Biochemist: This site on an HD domain-containing protein from Bacillota mixes greasy side chains with acids and bases. How does a binder cover the hydrocarbon without stranding those charges away from water?

The target is: MDQLKNTNTLFHTNDYQNYLKKIETCEVNRPFCRHDIDHFLSVARIASIKTMEAGLNFSRDLIYTTALLHDIGRFVQYQDKTPHEIASHQLAIPLLKTLDYTDDQNNLILEAILNHRNPKAKGFSQIVYQSDKLSRACFCCPVETECDWSREKKNLTIVY

The starting 64-residue minibinder is: QWKRYSPEEIEAFKKSPAYRRFQEKGLVEFLREGAQEFGMSEEEFLQFLFQALPYYDEREERAQ

Structural biologist: We can compare variants, each against the best design so far, the incumbent. All structures and outcomes here are computed, and none is measured.

Biochemist: Do V28M and F50D hurt binding?

Structural biologist: Yes, predicted binding suffers badly. Binder V28 rests against target N107, L110 and E111, and F50 covers target P83, E85, I86 and L114. The variant cannot be placed reliably. Aspartate probably suits that greasy, partly acidic patch poorly, though methionine may share the blame.

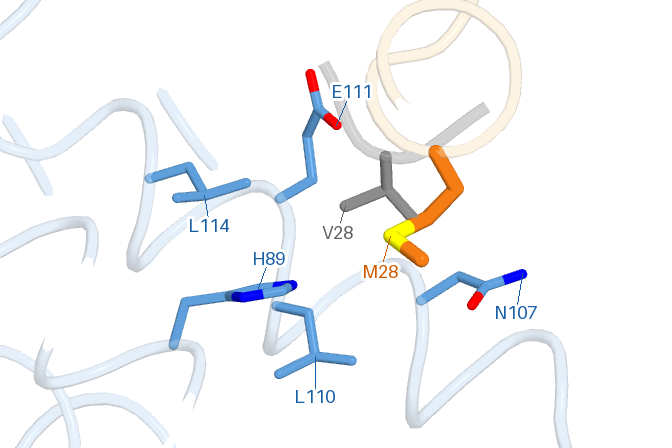
V28M overlaid on the earlier pose near target L110 and E111, with the old side chain gray, the new one orange and target residues blue. Throughout, dashed lines are the polar contacts of just the one model drawn; only those that persist from model to model count as bonds in the text.

Biochemist: Does E61K with R62A retain, exceed or fall short of the incumbent's binding?

Structural biologist: It is predicted to fall far short, with no dependable pose. Binder E61 normally hydrogen-bonds to target Q77 and pairs with target R117, which lysine might repel. Binder R62 has a backbone hydrogen bond with target R30.

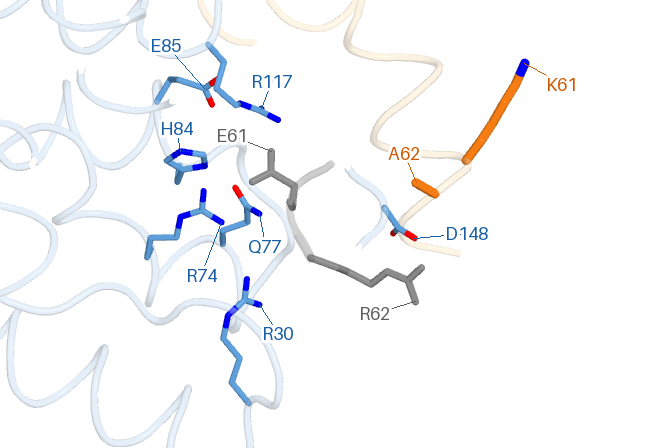
E61K and R62A overlaid on the earlier pose near target R30, Q77 and R117.

Biochemist: Would it bind better or worse after R62A alone?

Structural biologist: Neither, the prediction is similar. The bond to target R30 goes, as does one between binder Q64 and target H35. That points to E61K as the likely problem in the previous step. The starting design stays.

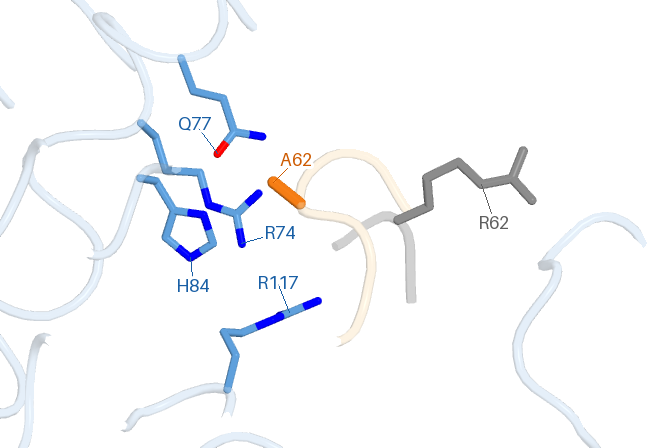
R62A, with the old binder overlaid on the new pose, near target R74, Q77 and R117.

Biochemist: Does E43K hurt?

Structural biologist: No, modelled binding is essentially unchanged. Either side chain only grazes target Q90, which may be why the charge reversal matters so little. The edit is not kept.

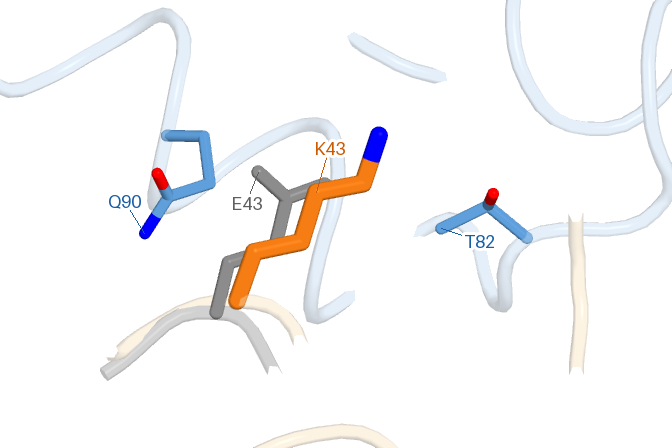
E43K beside target T82 and Q90.

Biochemist: How does W2T with Y55H compare with the incumbent?

Structural biologist: It falls far short in the prediction. Binder W2 lies against target K81 and P83, and Y55 against target R117, N118 and P119. Shrinking both loop aromatics plausibly removes too much packing surface, but no trustworthy pose emerges.

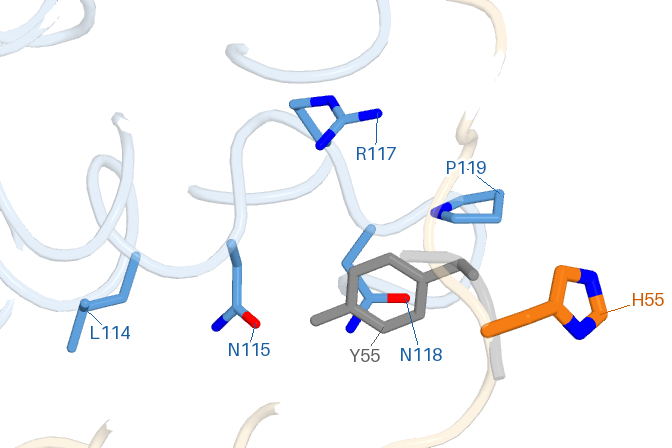
Y55H near target R117, N118 and P119.

Biochemist: Better or worse after L31T and Q64I?

Structural biologist: Much better, as predicted binding goes, and this becomes the incumbent. Position 31 loses a glancing touch on target H89. Position 64 trades a backbone hydrogen bond with target H35, and packing against target R117 and W149, for a backbone bond with target R74. Elsewhere, binder R32 gains a hydrogen bond to target N107 as V28 leaves it, and binder E43 settles against target Q90. These shifts don't clearly explain so large a gain.

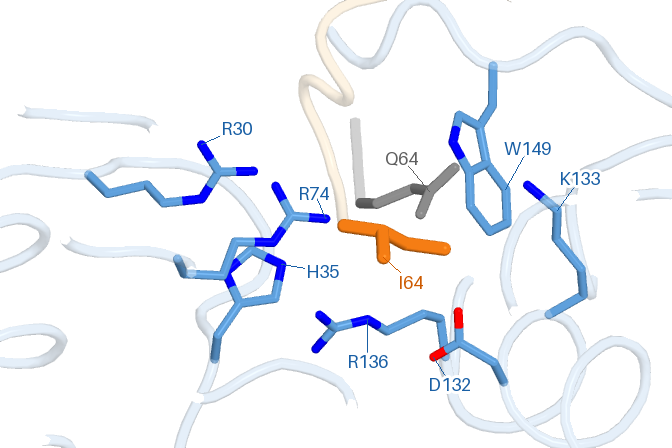
Q64I near target H35, R74 and W149.

Biochemist: Do W2T and L46V hurt?

Structural biologist: Yes, predicted binding drops sharply, and the pose becomes uncertain. Binder W2 spans target K81, T82 and P83, while L46 reaches from its helix to target I86, H89 and L114. Both replacements are shorter, and valine is less at home in a helix, so either could contribute.

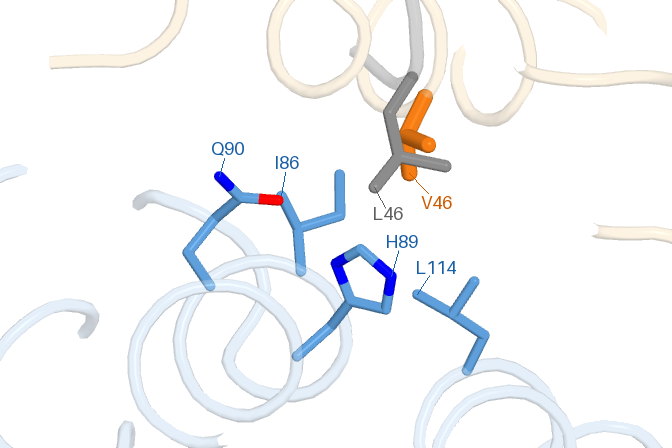
L46V overlaid on the earlier pose near target I86, H89 and L114.

Biochemist: Does Y55W retain, exceed or fall short of the incumbent's binding?

Structural biologist: It is predicted to exceed it, and is carried forward. In the incumbent, Y55 contacts only target N118, whereas tryptophan spans target R117, N118 and P119. The broader ring probably offers more surface to the proline and the arginine's hydrocarbon stem.

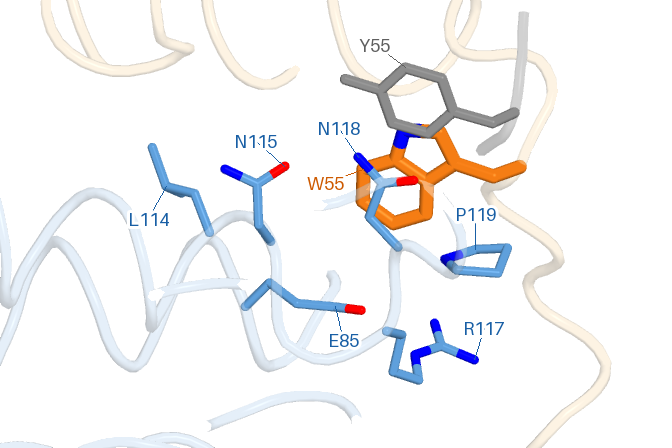
Y55W beside target R117, N118 and P119.

Biochemist: Would it bind better or worse after R32V and E60V?

Structural biologist: Worse, the model suggests. Binder R32 gives up its hydrogen bond to target N107, and E60 its salt bridge to target R117. V32 makes no lasting contact, and V60 merely brushes target R117 and K153. Valines may also weaken these helices; the two effects can't be separated.

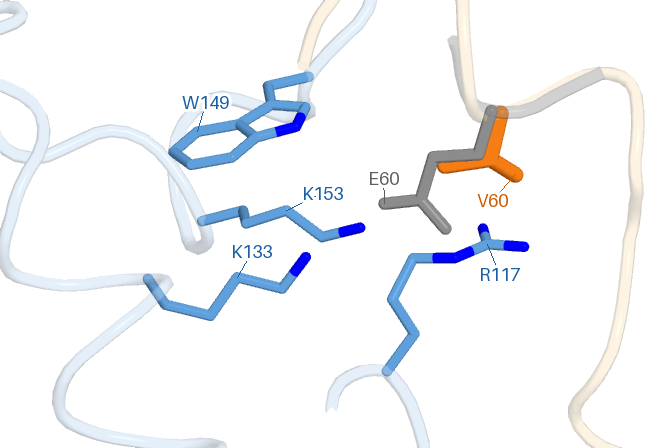
E60V near target R117 and K153.

Biochemist: Does the reversal I64Q hurt?

Structural biologist: No, expected binding is about level, so I64 stays. Isoleucine now rests against target W149; glutamine does too, and adds backbone hydrogen bonds with target H35 and R74. Extra bonds at the chain's end apparently buy little, and isoleucine itself seems unnecessary here.

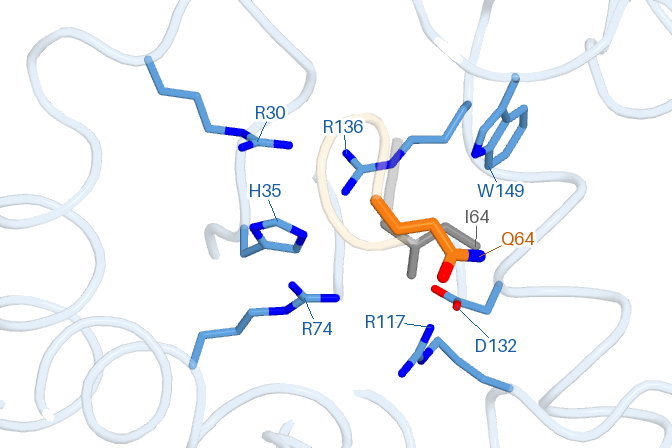
I64Q near target H35, R74 and W149.

Biochemist: Where does E60W with A63T stand against the incumbent?

Structural biologist: It retains the predicted binding, but isn't adopted. Binder W60 leans on target R117 in place of the salt bridge, so packing may substitute for charge pairing. Position 63 loses only faint contacts with target R30 and C147, and binder L27 slips off target N115.

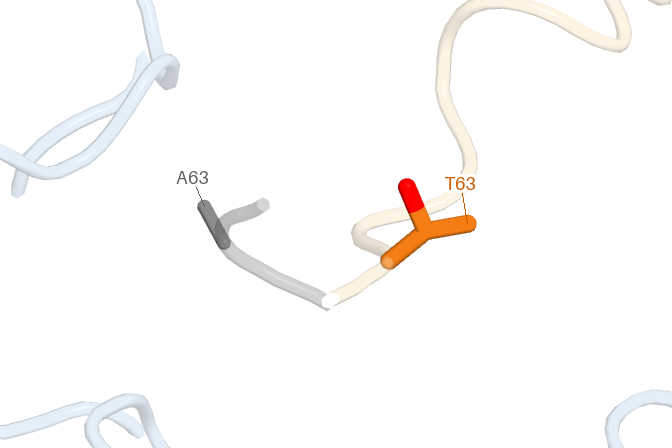
A63T, with the old binder overlaid on the new pose and no target residue near enough to draw.

Biochemist: Better or worse after R32S and W55S?

Structural biologist: Far worse by prediction, with no credible placement. Serine is probably too short either to reach target N107 as binder R32 does or to replace the indole across target R117, N118 and P119.

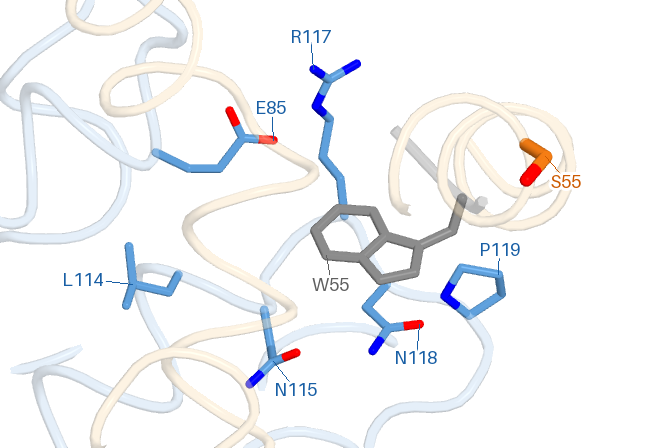
W55S overlaid on the earlier pose near target R117, N118 and P119.

Biochemist: Do F50I and E61T hurt?

Structural biologist: Yes, the computed loss is large. Binder F50 covers target E85, I86 and L114, but isoleucine keeps only I86. Binder E61 has a salt bridge to target R74 and a hydrogen bond to target Q77; threonine manages just a backbone bond with Q77. Binder W2 gains target I86 as L46 loses it, and L27 leaves target N115. Lost packing and lost charge pairing could both matter.

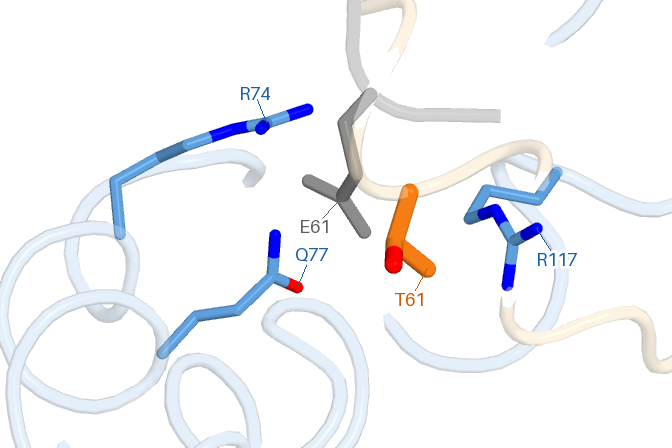
E61T near target R74, Q77 and R117.

Biochemist: Does V28F with E43K match, beat or trail the incumbent?

Structural biologist: It is predicted to trail. Binder F28 adds contacts with target N107 and L114, yet positions 27 and 28 both lose their backbone hydrogen bonds to target E111. Binder L27 also leaves target N115, and L46 leaves target H89. K43 still meets target Q90 and is neutral alone in an earlier step, so I suspect the bulky ring displaces its helix.

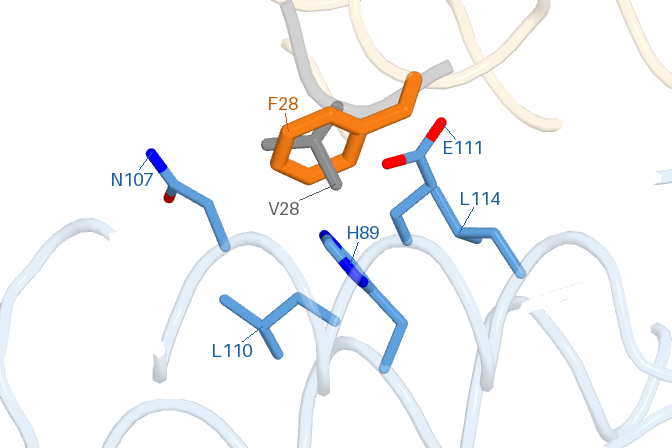
V28F near target N107, L110, E111 and L114.

Biochemist: Would it bind better or worse after L27F and T31L?

Structural biologist: Better, the model predicts, and both edits are kept. Binder F27 preserves the backbone bond to target E111 and the contacts with target L114 and N115, and adds packing against E111. L31 just skims target H89. Binder V28 regains target N107 while R32 loses its bond there. The ring's extra surface is a plausible cause, though neither edit is isolated.

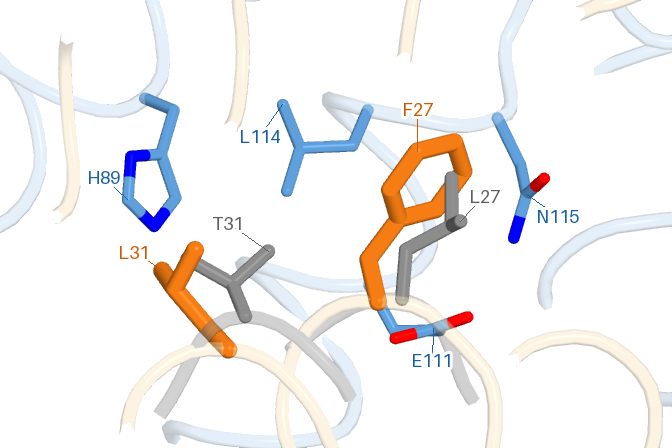
L27F and T31L near target H89, E111, L114 and N115.

Biochemist: Do F27Y and E60Y hurt?

Structural biologist: Yes, severely in the prediction, leaving no reliable pose. Tyrosine adds a hydroxyl where binder F27 nestles against target E111, L114 and N115, and E60Y removes salt bridges to target R117 and K153. Since tryptophan is tolerated at 60, burying that hydroxyl may be the larger cost, but that is an inference.

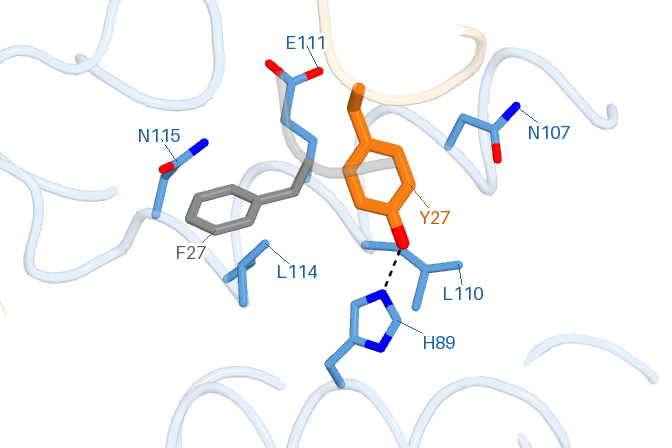
F27Y near target E111, L114 and N115.

Biochemist: Which design comes out best overall?

Structural biologist: The one carrying L27F, Y55W and Q64I, with leucine restored at 31. Its interface is confidently modelled, and it is predicted to bind far better than the start.

Its sequence is: QWKRYSPEEIEAFKKSPAYRRFQEKGFVEFLREGAQEFGMSEEEFLQFLFQALPWYDEREERAI

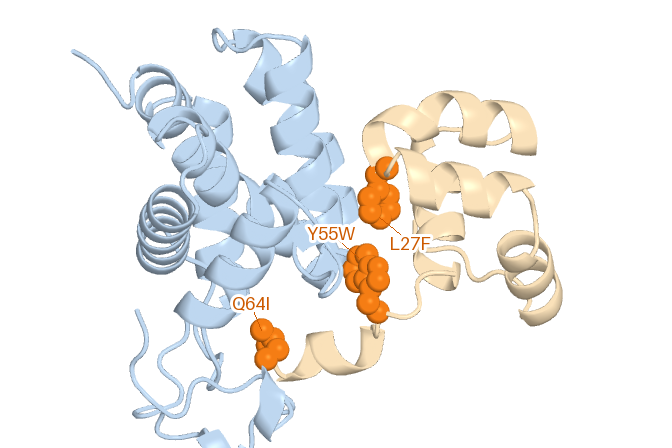
The final complex, with the target pale blue, the binder pale orange and side chains that differ from the start as orange spheres.

Biochemist: So what does this target want from a binder?

Structural biologist: The predictions favor a hydrophobic center, with binder F27, L46 and F50 around target L114, and the latter two also covering target I86. They favor a compact valine at 28, with the backbone at 27 and 28 bonded to target E111. On the flanks they favor large aromatics: W55 across target R117 to P119, and probably W2 against target K81 and P83. At 61 they favor a glutamate facing target R74 and R117.

Binder positions 43 and 62 to 64 tolerate the replacements tried, and 60 accepts glutamate or tryptophan. The predictions disfavor shrinking the hydrophobic anchors, an acid at 50, a base at 61, extra bulk at 28 and possibly a hydroxyl at 27, although those warnings all rest on paired edits.